The target was the Activator of Hsp90 ATPase homologue 1/2-like C-terminal domain-containing protein from Actinomycetes.

Target sequence: MIRTGKLSVALPPKEAFRLFTPLGEREWVDHWEPHFPDPVEDDSAPGTVFQTTGHGGTTTWVVVDREPGRRVRYARIAQGTAGTVEVVLDEAEGGSEVTVTYELTALTEDARPELAGFAEHYPEFLREWHDAIARIT

Starting minibinder sequence: SDDDSPMTLEENEARFRRKLRRLRRRARRLRAMLAALAGSGDRAAIRRLERQLRRVLRRIRREIGYFVGFLSFMGYDTRPIREENADQ

Modelled complex:
Amino acid sequence: MIRTGKLSVALPPKEAFRLFTPLGEREWVDHWEPHFPDPVEDDSAPGTVFQTTGHGGTTTWVVVDREPGRRVRYARIAQGTAGTVEVVLDEAEGGSEVTVTYELTALTEDARPELAGFAEHYPEFLREWHDAIARIT
Amino acid sequence: SDDDSPMTLEENEARFRRKLRRLRRRARRLRAMLAALAGSGDRAAIRRLERQLRRVLRRIRREIGYFVGFLSFMGYDTRPIREENADQ
């Protein structure tokens, strides 16, 4: 499953980039509490590992790649899915155009329809990102 | 979202529940038709209806999975829906 979509953010890329870092997502993602097994100074440095816990269990994240102020890519490993999440920021009138790509593989048969449900609602998922960010910017 | 309405979640749940009710009605009709044909000797008709019933039951499980996937990625608790539909 691969889904790509776009949202506008009312900050230029250098300022908006923090919103898509592990600690920065605490500002707008409800119940987002990243746990870093090792203390970090740079939460989005490539190789950084953190975990989040939700209703569906624990998700493990690894920062795979980063271009500061421009792009960040995460490996995402959860109980039924594994893959990558990438955020790319481009300059746009009024701030940034943000491109978000989820590429996930179902690891279990039960995860297949669940991943398909996420894929079907991907536009609504990104609209919630936009709305949550807009409340704090 | 920024609007005050009971939101995308409520609307998606309502659509899910309407689809589920429609599919469960169709499964009940197919079961009733199969019961009416029991012992009739019309094996082709019975096999056709059994295939239709299996397709409807698969669709029911898929719709539950789709809605669970929506809930999970949006950050909502999936257990109420999973428990309510555990027999599917």

All structures and changes in binding described here were computed, not measured.

The first mutant carried Arg82→Tyr in the binder's third helix, where the arginine formed a salt bridge with the target's Glu114. Computationally, it bound far less favorably than the starting design, which remained the reference, the best design so far. The mutant could not be placed on the target with confidence, probably because a neutral ring cannot replace the positive charge that paired with the glutamate.

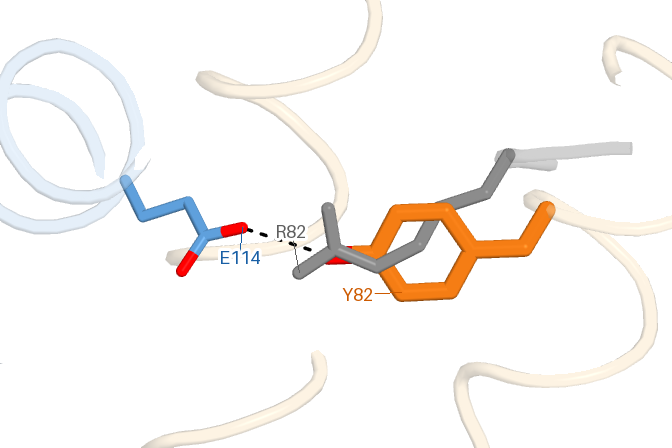
Arg82→Tyr beside target Glu114, with the old side chain in gray, the new one in orange and the target residue in blue. Each close-up shows one of several predicted models, with close polar atoms joined by dashes; only those that persist from model to model count as bonds in the text.

Next came Pro6→Gly, in the loop near the binder's N-terminus, where the proline had no lasting contact with the target. With this swap, the modelled interaction was favored, and the mutant became the reference. Gly6 brushed the target's Glu124 and Arg127. Such light contacts explain little, though trading rigid proline for flexible glycine may have let the loop settle more comfortably.

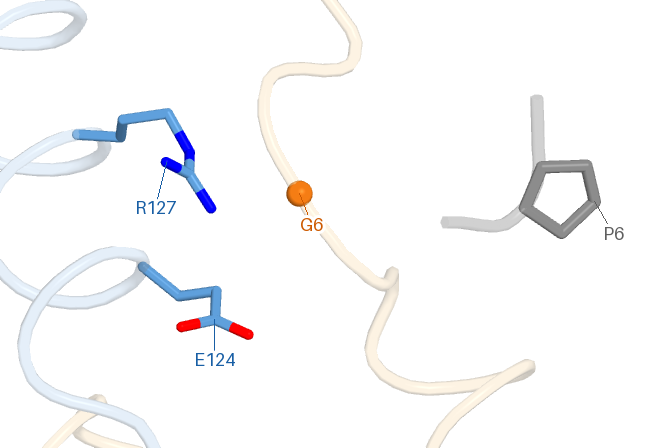
Pro6→Gly near target Glu124 and Arg127, with the old binder laid onto the new pose.

In the same loop, Ser5→Glu replaced a serine that grazed the target's Arg127. The swap was predicted to leave affinity about where it was, and it was not kept. Glu5 lightly touched target Glu124 and Arg127, and the backbone of binder Met7 gained a hydrogen bond to Glu124. Attraction to the arginine may have been offset by repulsion from the glutamate, and the extra hydrogen bond brought no evident net benefit.

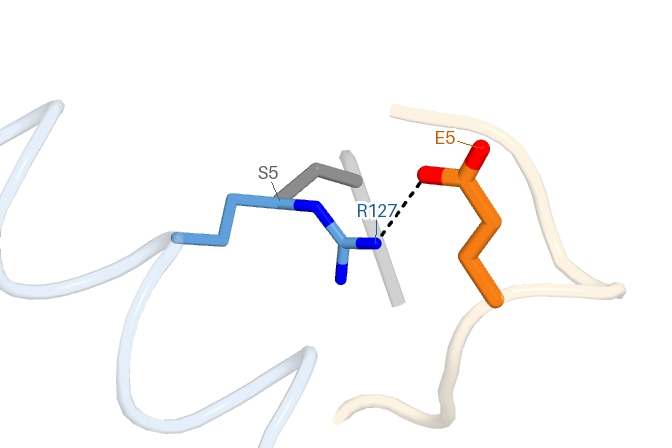
Ser5→Glu near target Arg127, with the old binder laid onto the new pose.

Phe73→Ile altered the binder's second helix, where the phenylalanine nestled against the target's Arg76, Leu104, Leu115 and Phe118. In the calculations, this mutant bound much more poorly than the reference and was dropped. No reliable bound arrangement emerged. Isoleucine is hydrophobic too, but its shorter, branched side chain probably could not fill the space occupied by a flat ring.

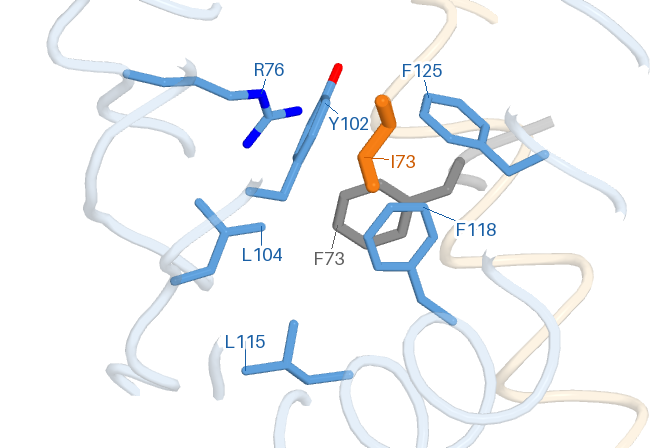
Phe73→Ile among target Arg76, Tyr102, Leu104, Leu115, Phe118 and Phe125.

Arg82→Val put a small hydrophobic residue in place of the binder arginine that paired with target Glu114. Under this swap, the predicted interaction was strongly disfavored, and the reference stood. Val82 made no consistent contact with the target, presumably because it had neither the reach nor the charge to engage the glutamate.

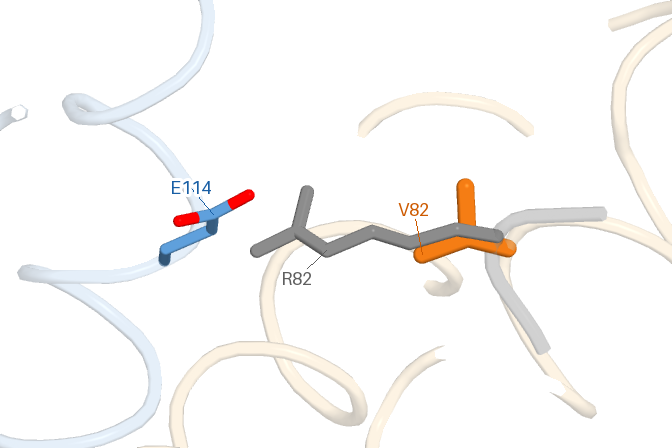
Arg82→Val beside target Glu114.

Phe73→Met exchanged the binder ring lying against target Arg76, Leu104, Leu115 and Phe118 for a flexible, sulfur-containing chain. It was predicted to reduce affinity sharply and was set aside. The mutant's position on the target was uncertain. Methionine can adapt to many hydrophobic sites, but this one appeared to need the broad, rigid face of a ring.

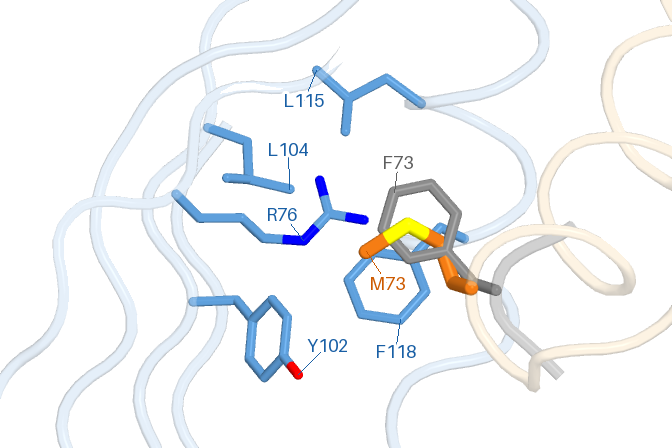
Phe73→Met among target Arg76, Tyr102, Leu104, Leu115 and Phe118.

Tyr66→Glu changed a residue in the binder's second helix that rested on the target's Pro113, Ala116 and Gly117. Computationally, the mutant bound more favorably than the reference and took its place, carrying Gly6 and Glu66 forward. Glu66 still lay against Pro113 and Gly117, but it lost Ala116 and sat near the negative charge of target Glu120. These contacts do not explain the gain. One possibility is that glutamate, a good helix former, steadied a helix rich in arginines.

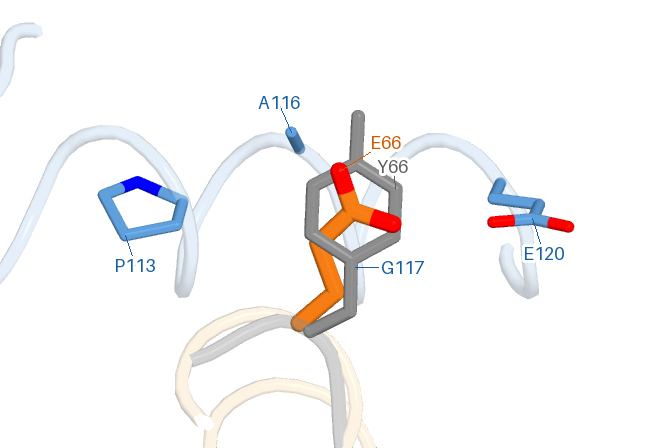
Tyr66→Glu beside target Pro113, Ala116, Gly117 and Glu120.

Asp77→Ala trimmed a residue in the loop after the binder's second helix, where the aspartate leaned on the target's His55. With alanine there, the modelled interaction was heavily disfavored, and the swap was discarded. No dependable complex was obtained. Removing the carboxylate may have cost a polar interaction with the histidine, or disturbed the shape of the loop.

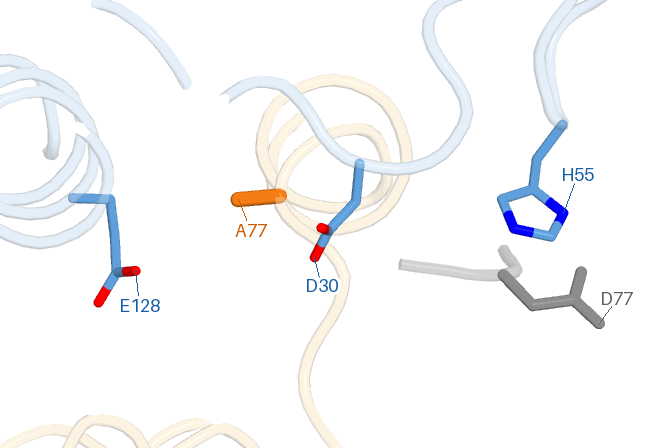
Asp77→Ala laid onto the earlier design's pose, near target Asp30, His55 and Glu128.

Arg15→Pro, in the binder's first helix, replaced an arginine that formed a salt bridge with target Glu120. It was predicted to roughly preserve affinity, and the reference was left unchanged. Pro15 had no persistent contact with the target. Elsewhere, binder Asn12 gained a hydrogen bond to target His121, while binder Glu11 came near the like-charged target Glu124. Although proline usually disrupts helices, it seemed tolerated here, and the salt bridge was either worth little or made up for by the rearrangement.

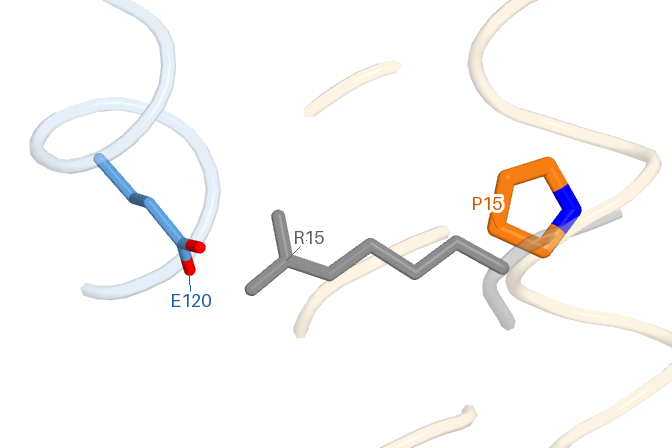
Arg15→Pro beside target Glu120.

Arg82→Met placed a long, neutral side chain where the binder's arginine had bridged to target Glu114. In the model, this mutant bound less favorably than the reference and was not retained. Met82 found no stable partner on the target, suggesting that length and flexibility could not stand in for the positive charge.

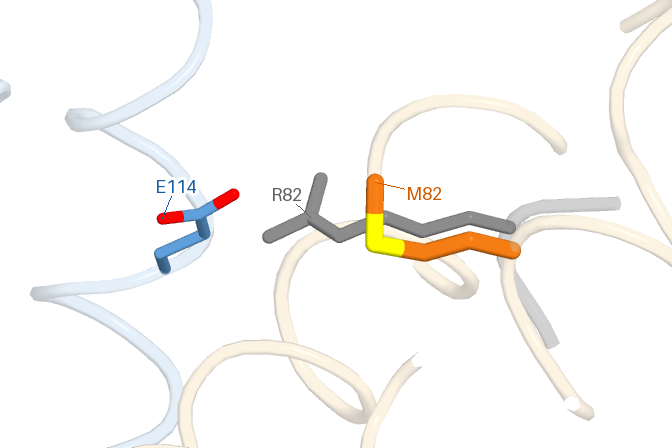
Arg82→Met beside target Glu114.

Phe73→Asn introduced a small polar amide where the binder's ring met target Arg76, Leu104, Leu115 and Phe118. Under this swap, the computed interaction was strongly disfavored, so phenylalanine stayed. The model gave no trustworthy placement for the mutant. Asparagine probably left the site underfilled, and its amide would be costly to bury among mostly nonpolar neighbors.

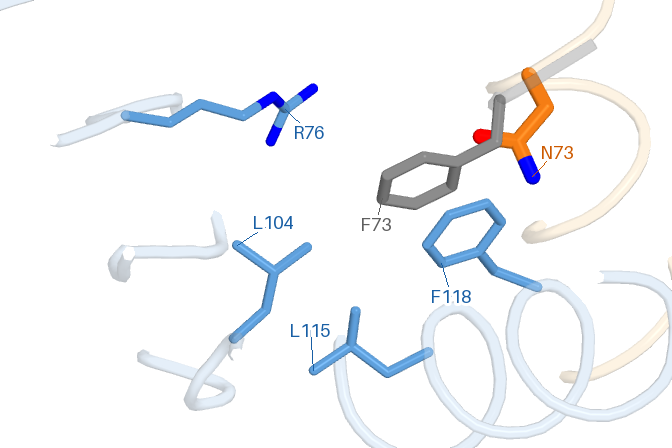
Phe73→Asn laid onto the earlier design's pose, among target Arg76, Leu104, Leu115 and Phe118.

Phe73→Met was then tried with Glu66 present, again replacing the ring that touched target Arg76, Leu104, Leu115 and Phe118. It was predicted to lower affinity greatly relative to the reference and was not adopted. The bound arrangement was again uncertain, so whatever Glu66 contributed apparently could not compensate for the missing ring.

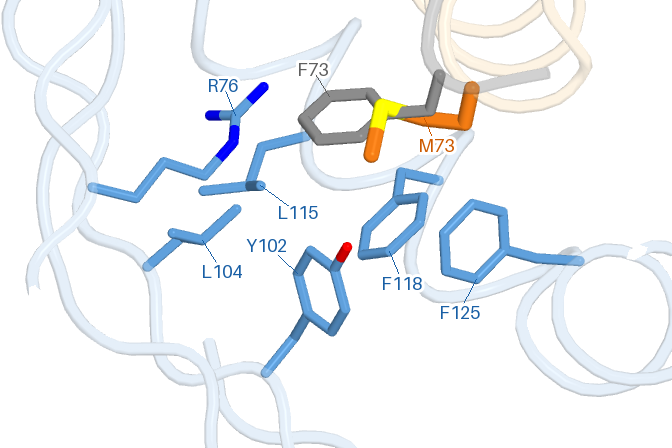
Phe73→Met among target Arg76, Tyr102, Leu104, Leu115, Phe118 and Phe125.

Phe70→Tyr added a hydroxyl to a ring in the binder's second helix that lay against the target's His121. Computationally, the mutant bound more favorably than the reference and replaced it, adding Tyr70 to Gly6 and Glu66. The tyrosine kept the contact with His121. Its hydroxyl may have suited the polar surroundings, but no new hydrogen bond appeared, and the contacts alone do not account for the gain.

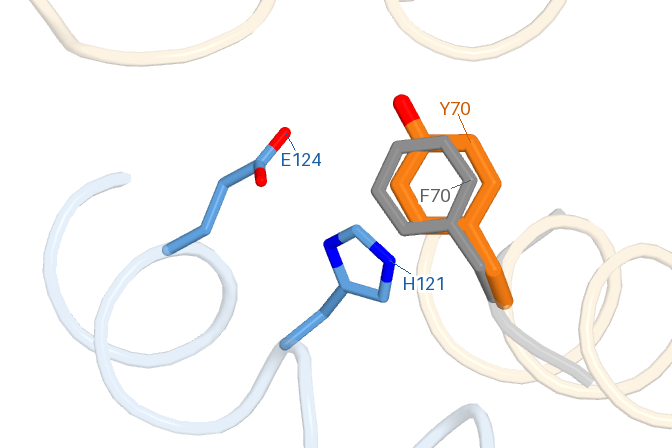
Phe70→Tyr beside target His121 and Glu124.

Gly65→Ile added a branched side chain to the binder's second helix, at a spot that only skimmed the target's Pro113 and Glu114. With this swap, the predicted interaction was severely disfavored, and glycine was retained. No convincing complex formed in the model. The helices of the two proteins probably passed too closely here to admit isoleucine, so a faint contact need not mean spare room.

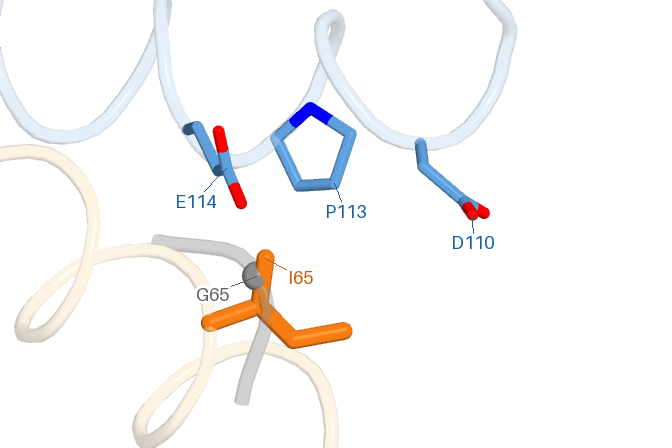
Gly65→Ile near target Asp110, Pro113 and Glu114.

Phe73→Met was also made in the reference containing Tyr70, where the phenylalanine still sat against target Arg76, Leu104, Leu115 and Phe118. The swap was predicted to cause a large loss of affinity and was rejected. This time the mutant could be placed, and Met73 touched only Phe118. That supported the idea that methionine could not span the site as the ring did.

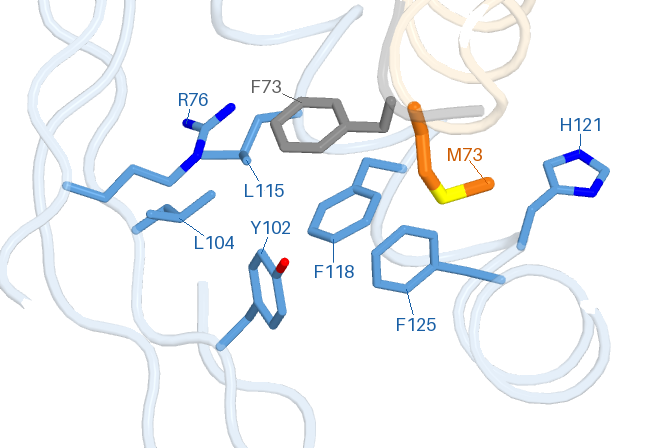
Phe73→Met among target Arg76, Tyr102, Leu104, Leu115, Phe118, His121 and Phe125.

Asp77→Thr put a neutral polar residue at the binder loop position that contacted target His55. In the calculations, the mutant bound far less favorably than the reference, which was kept. Its placement on the target was unreliable. Since alanine had also fared poorly, the position seemed to need aspartate's charge or shape, and polarity alone was not enough.

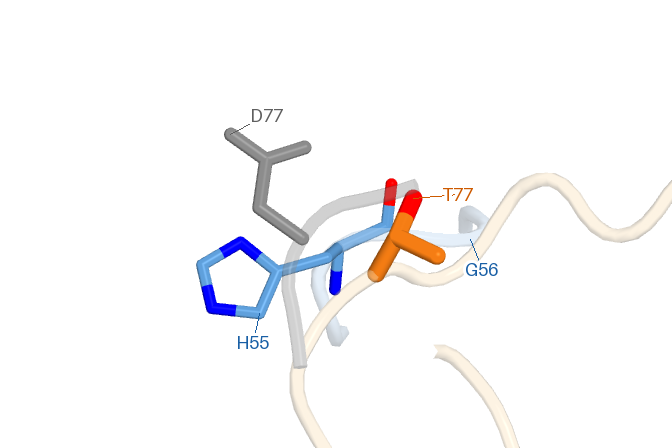
Asp77→Thr laid onto the earlier design's pose, near target His55 and Gly56.

The best design overall combined Pro6→Gly, Tyr66→Glu and Phe70→Tyr. It was predicted to bind far better than the starting design, and its interface was modelled with confidence.

Final sequence: SDDDSGMTLEENEARFRRKLRRLRRRARRLRAMLAALAGSGDRAAIRRLERQLRRVLRRIRREIGEFVGYLSFMGYDTRPIREENADQ

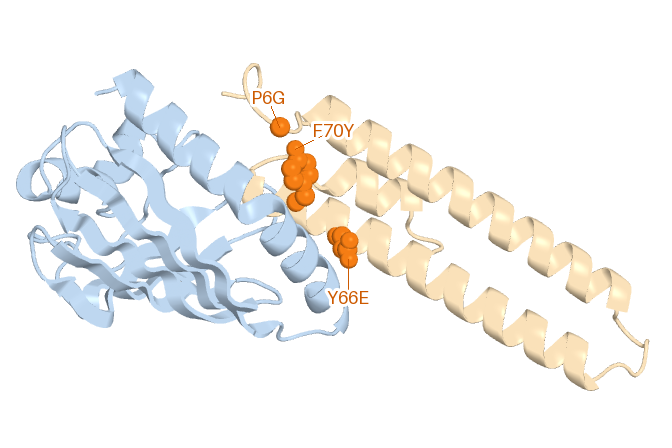
The final complex, with the target in pale blue, the binder in pale orange and the side chains that differ from the start as orange spheres.

Taken together, the predictions favored a binder that laid its second helix against the largely helical target surface running from Pro113 to Glu128. Three binder side chains tolerated none of the replacements tried. Position 73 called for phenylalanine's ring against target Arg76, Leu104, Leu115 and Phe118. Position 82 called for a long, positively charged arginine to pair with target Glu114, and position 77 for aspartate beside target His55.

Around these, the predictions preferred tyrosine to phenylalanine at binder position 70, against target His121, and glutamate to tyrosine at 66, over target Pro113 and Gly117. Glycine was preferred to proline at loop position 6. The reasons for these gains remained uncertain. In the final model, binder Val68 also rested on target Glu114, binder Met74 lay against target Glu124, Phe125 and Glu128, and binder Asn12 formed a hydrogen bond to Glu124, though no swap tested these three positions.

By the same predictions, the things to avoid in the binder were nonaromatic side chains at 73, neutral ones at 77 and 82, and bulk at 65, where glycine probably allowed a close approach to the target.